The target is the vitamin B12 receptor protein of Enterobacterales.

Target sequence: MGQLYGYYGNPNLNPEKSKQWEGAFEGLTAGVSWRISGYRNDINDMIDYDDHLQKYYNEGKARIKGIEATANFDTGPLTHTVSYDYVDARNAITDTPLPRRSKQMAKYQLDWDVYDFDWGVTYQYLGSRYDSDYSAYPYRTVKMGGVSLWDLTVAYPVTSHLTVRGKIANLFDKDYETVYGYQTAGREYTLSGSYTF

Starting nanobody, numbered sequentially along the chain: DVQLQASGGGSVQAGGSLRLSCVASQNLDDFYQMGWYRQVPGSQRERVALIMSSVTEYAGSVEGRFTISRDNAKNSIYLQMNNLKPEDSAVYYCRATDTTTYWGQGTQVTVSS

Folding the sequences together gives this model.
């Protein structure tokens, strides 16, 4: 949306177009609900920067293939949600990996019900990613390492209509980058409320 | 950000019926499974009913009496509870799961003998 105009903008840009295929299996086995899917998404007319024209241009093609697996089950007062994603995202013309995309991602969510308190622990693994280093010429491809992040949440229903939630994101204050050269926020604290009428 | 709003609880005499509703803030096809759980104070939450694309599952204690269903047009799932017993008294919770599990607020069901 904000990419259609500006000095590097190309007013002839079109929206990106895609073709998608997905297949999935799901079931409930021994108390574990699960889903495994495979998918392919071919994106054409991808908005990309053309160094020769020094502007954005609708000429890129991408192929994204992947497998997603999710499982959910309970043990006593604990609820477990586990997911794993493997993604092979490539420039379909050059057959090279797309930047800023983890090939492997995993998530584990634990919900723990203790009286009226609902505790949550979320673990997220973001696998290594590639990006470009534009700090000096000639430009180069760099690898950003994988990271493990932990979040902690608590919720308390103050009334039947009002719930207050606290969250500590990035519990262990990990330093990491999703864009080369730009460090993400460290540990963050959030307090929020929700009201249902 | 996913919100689940459960409603339909109340008090009934044993043998009565109630219908619980849960409205999601988004299309139900975004979740691979949804369900109803219940909890008596001091006890663990237990799964009551689960619904997936074409699969339903019930706890043995409610099978034949409870029916889970969904209405994608209303972004809602329901729990029809028939022939209620005092043992069914609990706070009932709606739950939905994609790669994350989301819980709704509870609705109280009280069955008097």
């Amino acid at each position: 949306m904000g990419q259609l105009y500006g000095y590097y903008g190309n007013p002839n840009l079109n929206p990106e177009k895609s073709k998608q295929w997905e297949g999935a299996f799901e079931g409930l086995t021994a108390g574990v609900s699960w889903r495994i899917s495979g998918y392919r998404n071919d994106i054409n007319d991808m908005i990309d920067y053309d160094d020769h024209l020094q502007k954005y241009y609708n000429e890129g093609k991408a192929r994204i293939k992947g497998i997603e697996a999710t499982a959910n089950f309970d043990t006593g007062p604990l609820t477990h949600t586990v997911s794993y994603d493997y993604v092979d995202a490539r420039n379909a013309i050059t057959d090279t990996p797309l930047p800023r995309r983890s090939k492997q991602m995993a998530k584990y969510q634990l919900d723990w019900d203790v009286y009226d308190f609902d505790w949550g622990v979320t673990y997220q693994y973001l696998g290594s990613r590639y990006d470009s280093d534009y700090s000096a010429y000639p430009y180069r491809t760099v690898k950003m390492g994988g990271v493990s992040l932990w979040d902690l949440t608590v919720a308390y229903p103050v009334t039947s209509h009002l719930t207050v939630r606290g969250k500590i994101a990035n519990l262990f204050d990990k330093d990491y980058e999703t864009v080369y050269g730009y460090q993400t926020a460290g540990r963050e604290y959030t307090l929020s409320g929700s009201y249902t009428f | 950000d996913v919100q689940l709003q459960a409603s339909g609880g109340g008090s009934v005499q044993a043998g009565g019926s109630l219908r619980l509703s849960c409205v999601a803030s988004q299309n139900l096809d975004d979740f691979y499974q949804m369900g109803w759980y219940r909890q008596v104070p001091g006890s663990q939450r237990e799964r009551v009913a689960l619904i997936m694309s074409s699969v339903t599952e019930y706890a043995g204690s409610v099978e034949g009496r409870f029916t889970i269903s969904r209405d994608n047009a209303k972004n809602s799932i329901y729990l029809q509870m028939n022939n209620l017993k005092p043992e069914d008294s609990a706070v009932y919770y709606c739950r939905a799961t994609d790669t994350t599990t989301y819980w709704g607020q509870g609705t109280q069901v009280t069955v008097s003998s």

All structures and binding effects described here are predicted by computation, not measured in the laboratory.

The first mutant carries T99R in the binder's CDR3, where threonine rests against target S83. The replacement is predicted to be beneficial, and this becomes the running best. Arginine keeps that contact and adds salt bridges to target E68 and D85, probably because its long, positive side chain reaches acidic groups that threonine cannot.

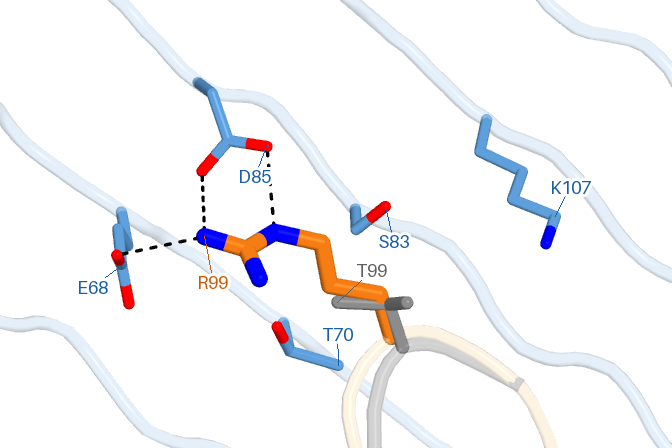
T99R near target E68, S83 and D85, with the old side chain gray, the new one orange and target residues blue. The close-ups each come from a single predicted structure, whose polar contacts are dashed; some don't hold up in repeat predictions, and the text doesn't count them.

V55I/R99T/T101L changes CDR2's V55, which has no stable contact, the salt-bridging R99, and CDR3's T101, which hydrogen-bonds to target N72, T81 and Q109. The combination is predicted to be strongly deleterious. I55 meets target G27 and L101 meets T79, but T101's hydrogen bonds and R99's salt bridges are gone, and binder Y32 leaves target S33. Undoing the arginine's gain plausibly explains part of the loss.

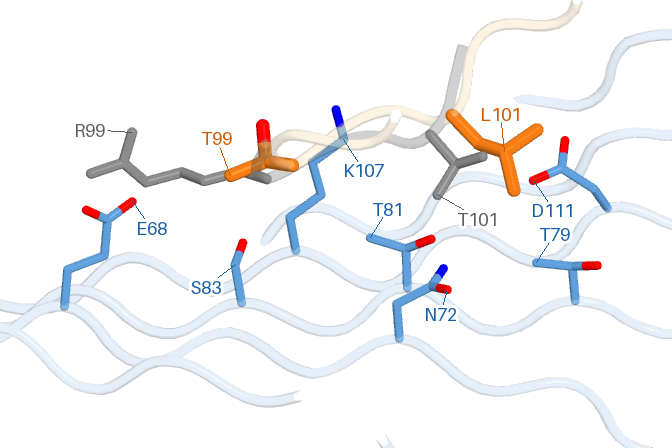
R99T and T101L with target E68, N72, T79, T81 and S83.

M52N replaces a CDR2 methionine lying against target E26, G27 and S33. It is predicted to be severely damaging, and the complex can no longer be modelled reliably. A short, polar amide is probably a poor substitute for methionine's flexible, nonpolar chain on this surface.

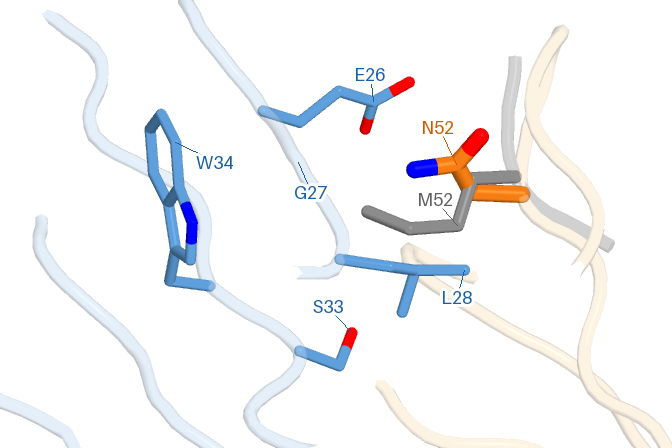
M52N beside target E26, G27 and S33.

R99H exchanges the arginine that pairs with target E68 and D85 for histidine. The predicted effect is strongly deleterious. Histidine touches target S83 and hydrogen-bonds to E68 but forms neither salt bridge, while binder Y32 loses contacts with target S33 and W34. Shorter and mostly uncharged, histidine seems unable to serve both acids.

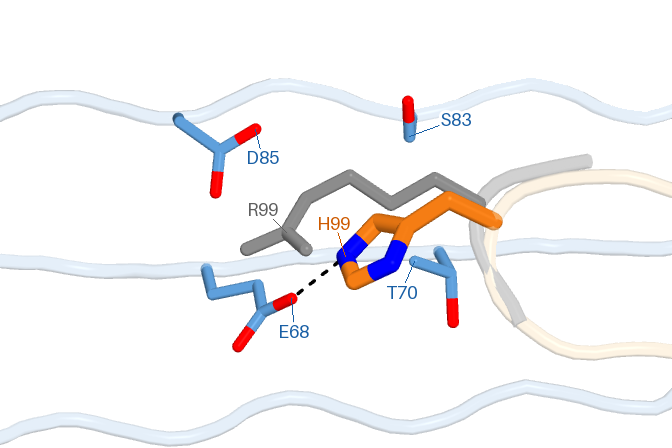
R99H with target E68, S83 and D85.

In CDR2, S53N alters a serine that hydrogen-bonds to target E26 through both backbone and side chain. This is predicted to be very damaging. Asparagine keeps a side-chain bond but loses the backbone one, and binder Y32 comes away from target S33. The larger side chain may prevent the loop's close approach.

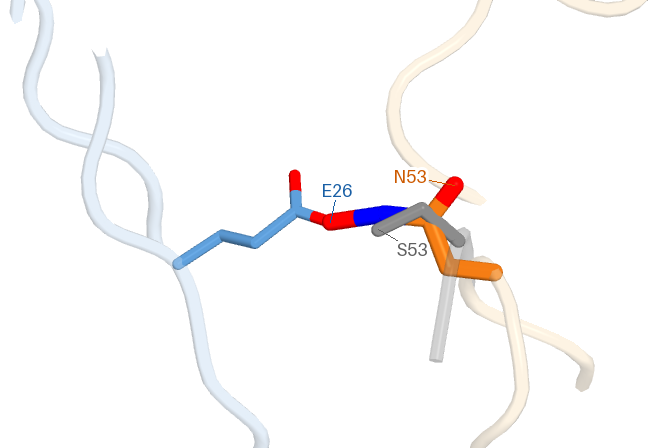
S53N next to target E26.

Y32T/L50K/S53A combines that serine with CDR2's L50, which touches target L28, and CDR1's Y32, which spans target S33, W34, R35 and T70 and hydrogen-bonds to S33 and N72. Together they are predicted to be highly deleterious, and no dependable binding arrangement emerges. Lost bulk at 32, a charge beside leucine and a missing hydroxyl at 53 could each contribute.

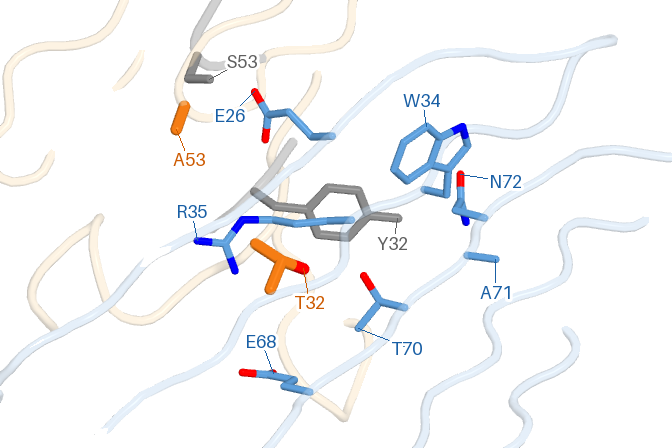
Y32T and S53A with target E26, W34, R35, T70 and N72.

Y32L/T97I/T100D changes the same tyrosine and two CDR3 threonines: T97 touches target N72, and T100 hydrogen-bonds to target K107. The mutant is predicted to be advantageous and becomes the running best, with all three replacements carried forward alongside R99. L32 lies against target S33, W34, R35 and A71, I97 stays on N72, and D100 forms a salt bridge with K107.

Nearby, binder F31, R99 and T101 gain hydrogen bonds to target R35, S83 and D111, respectively, while binder Q33 and Q39 lose theirs to target N72 and D113. Nonpolar fit and charge pairing may both help, but no single replacement can be credited.

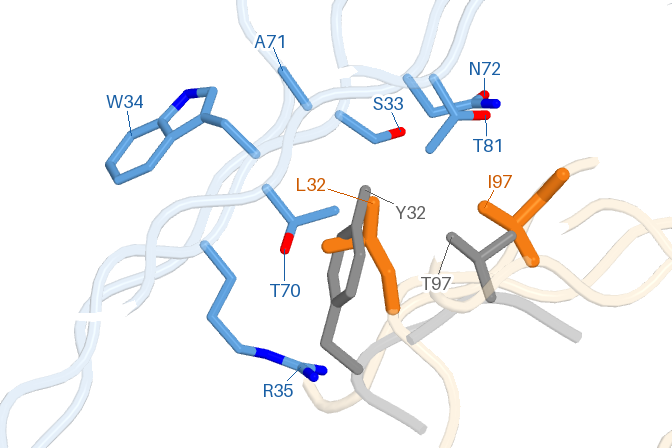
Y32L and T97I with target S33, W34, R35, A71 and N72.

M52H/I97Q/T101Y alters the methionine on target E26, G27 and S33, the isoleucine on N72 and the threonine bonded to D111. It is predicted to be severely damaging, leaving the binder's placement uncertain. The result fits a preference for nonpolar contact at 52, although the other two replacements may share responsibility.

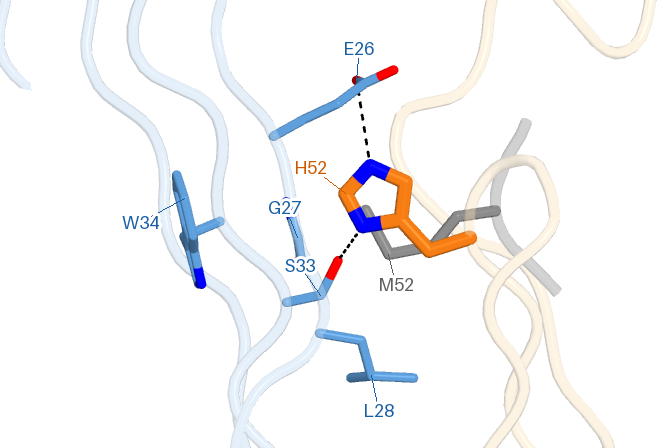
M52H beside target E26, G27 and S33.

In D29P/F31Y/D100E, CDR1's D29 only grazes target R35, F31 bonds to R35 through its backbone, and D100 pairs with target K107. The prediction is strongly deleterious. P29 makes no lasting contact, Y31 rests on R35 without the backbone bond, and binder L32 loses target S33, W34 and R35. Since E100 retains the salt bridge, a displaced CDR1 seems the likelier cause.

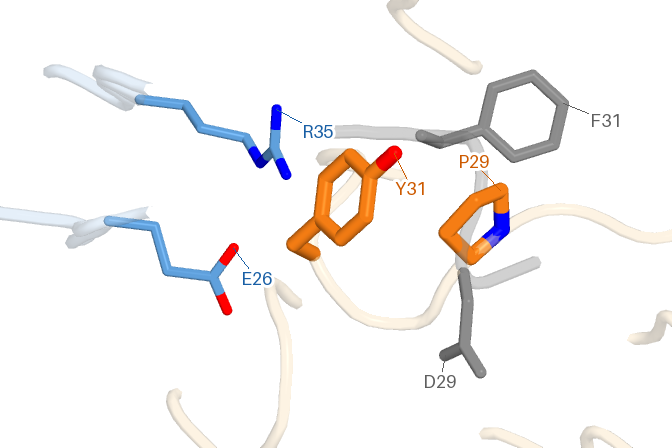
F31Y and D29P near target E26 and R35, with the old binder laid onto the new pose.

F31P/V55S/E57M replaces the same phenylalanine and two CDR2 residues, V55 and E57, which both touch target L28 in the running best. This set is predicted to be very damaging. P31 keeps the backbone bond and M57 stays on L28, but S55 loses contact and binder T101 releases target D111. Binder D30 and R47 gain salt bridges to target R35 and D74, so the contacts do not readily explain so large a decline.

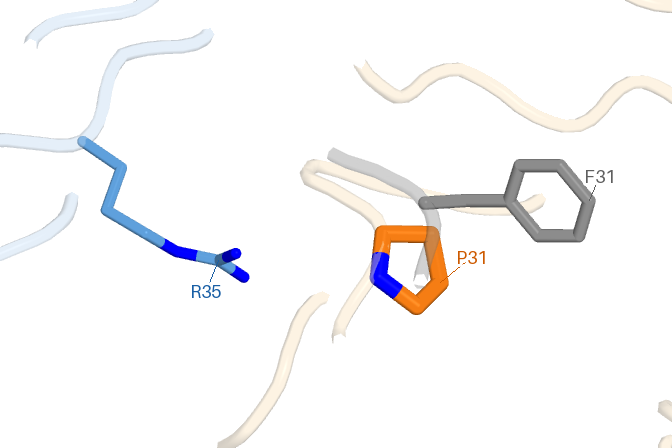
F31P beside target R35.

T101L, now on its own, removes the hydroxyl that bonds to target D111. It is predicted to be neutral, and the running best keeps threonine. Leucine settles against target T79 and D111, apparently offsetting the lost bond. This makes T101L a less likely culprit in V55I/R99T/T101L, though that mutant had a different background.

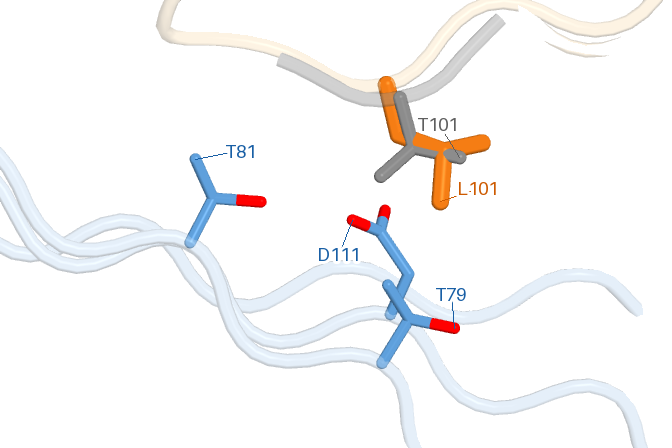
T101L with target T79, T81 and D111.

L32Q puts an amide in place of the leucine covering target S33, W34, R35 and A71. The replacement is predicted to be strongly deleterious. Glutamine retains only R35, and binder F31 loses its backbone bond to that residue. Because tyrosine and leucine both cover this patch, it probably needs a sizeable hydrophobic surface.

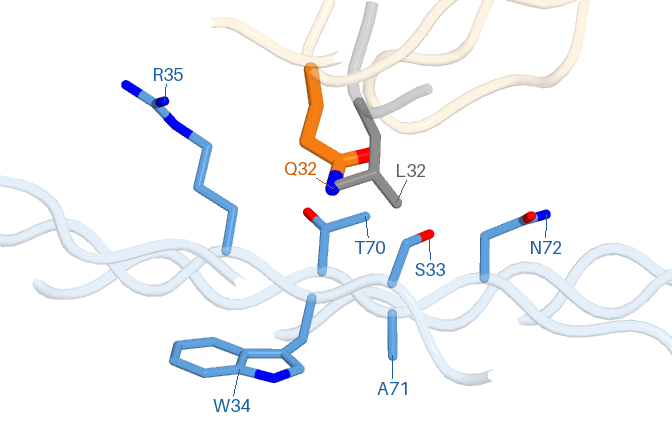
L32Q with target S33, W34, R35 and A71.

D29H/S54R/E57F changes D29 and CDR2's S54, which just brush target R35 and E26, respectively, and E57, which touches target L28. The combination is predicted to be damaging. The contacts remain much the same, with no salt bridge from R54 to E26, and they leave the decline unexplained.

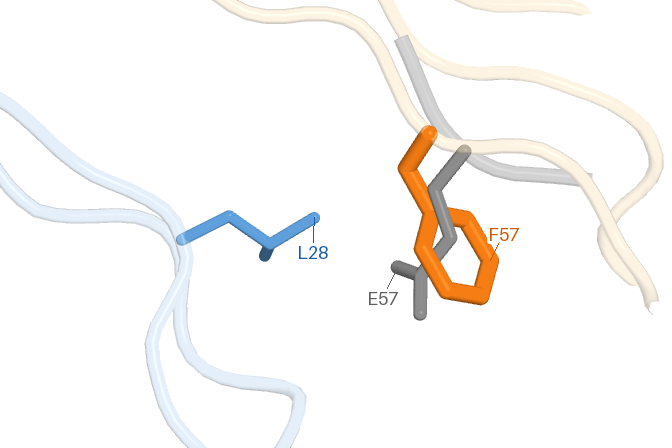
E57F beside target L28.

V55L enlarges the valine resting on target L28. It is predicted to be tolerated, with no clear gain, so valine stays. Leucine also reaches target G27, while binder S53 loses its backbone bond to target E26; the two effects may roughly cancel.

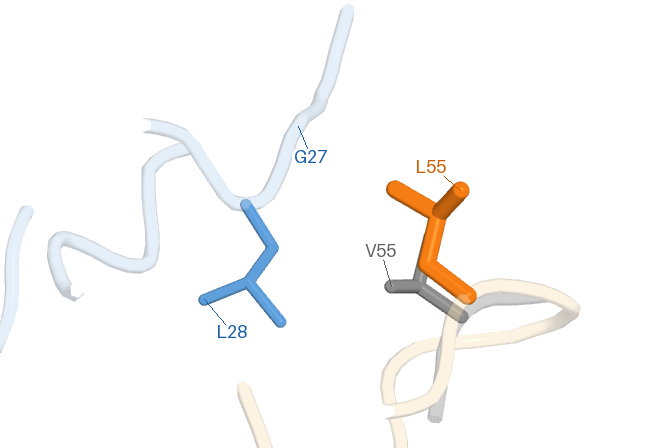
V55L with target G27 and L28.

S53G/D100G/T101D alters three polar links, to target E26, K107 and D111 in that order. It is predicted to be highly deleterious, and no trustworthy complex is obtained. The glycines remove bonding side chains and may loosen their loops, while D101 could repel target D111, but these effects cannot be separated.

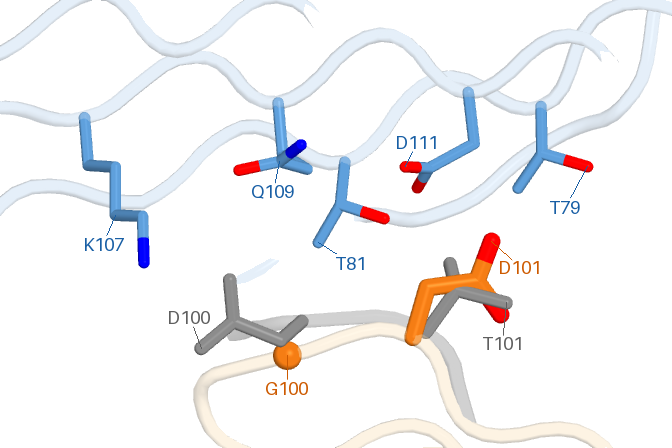
T101D and D100G near target K107, Q109 and D111, with the mutant laid onto the earlier design's pose.

S54G removes a side chain that makes only glancing contact with target E26. The predicted effect is damaging. Glycine has no persistent contact, and neighbouring S53 loses its backbone bond to E26. Serine may help hold the loop's shape, although V55L loses the same bond with no net predicted cost.

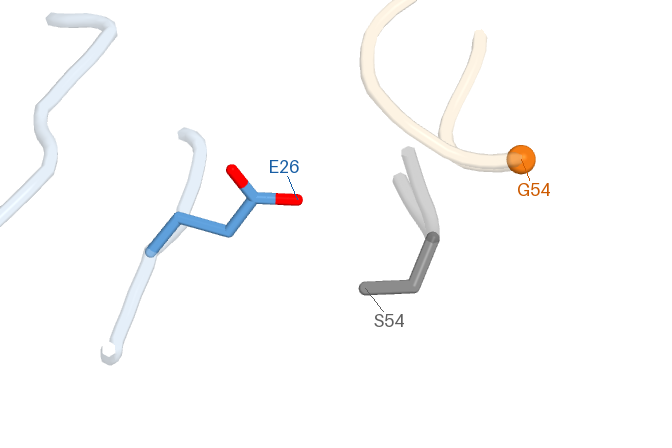
S54G next to target E26.

The best design overall is Y32L/T97I/T99R/T100D, which is predicted to be strongly advantageous relative to the start and has a confidently modelled interface.

Final sequence: DVQLQASGGGSVQAGGSLRLSCVASQNLDDFLQMGWYRQVPGSQRERVALIMSSVTEYAGSVEGRFTISRDNAKNSIYLQMNNLKPEDSAVYYCRAIDRDTYWGQGTQVTVSS

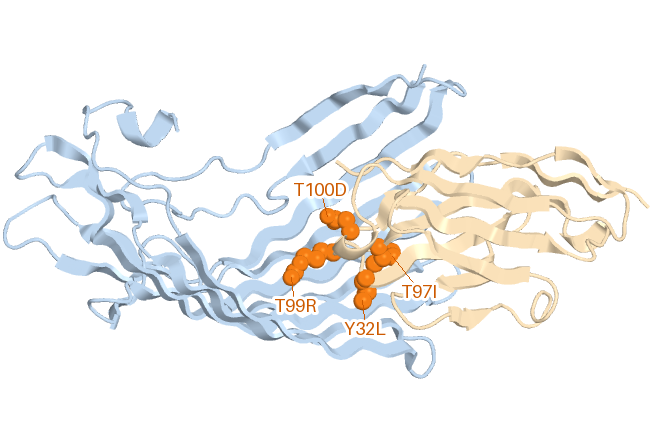
The final complex, with the target pale blue, the binder pale orange and side chains that differ from the start as orange spheres.

Against this target, the predictions favor matched charges in CDR3 and hydrophobic contact from CDR1 and CDR2. The clearest preferences are a long, positive arginine at binder position 99 for target E68 and D85, leucine at 32 for the patch around target W34, methionine at 52 over target E26 and G27, and a small hydrogen-bonding serine at 53 for target E26. Aspartate at 100, facing target K107, and isoleucine at 97, on target N72, belong to the best design, though neither is tested alone. Binder Y37 and R95 at target D74, and R45 at target D113, add polar links that are never varied.

There is some latitude at 55, which accepts valine or leucine, and at 101, which accepts threonine or leucine. The predictions argue against polar amides at 32 or 52, threonine or histidine at 99, asparagine at 53 and glycine at 54. They also suggest caution with combined changes that pull CDR1 away from target S33, W34 and R35.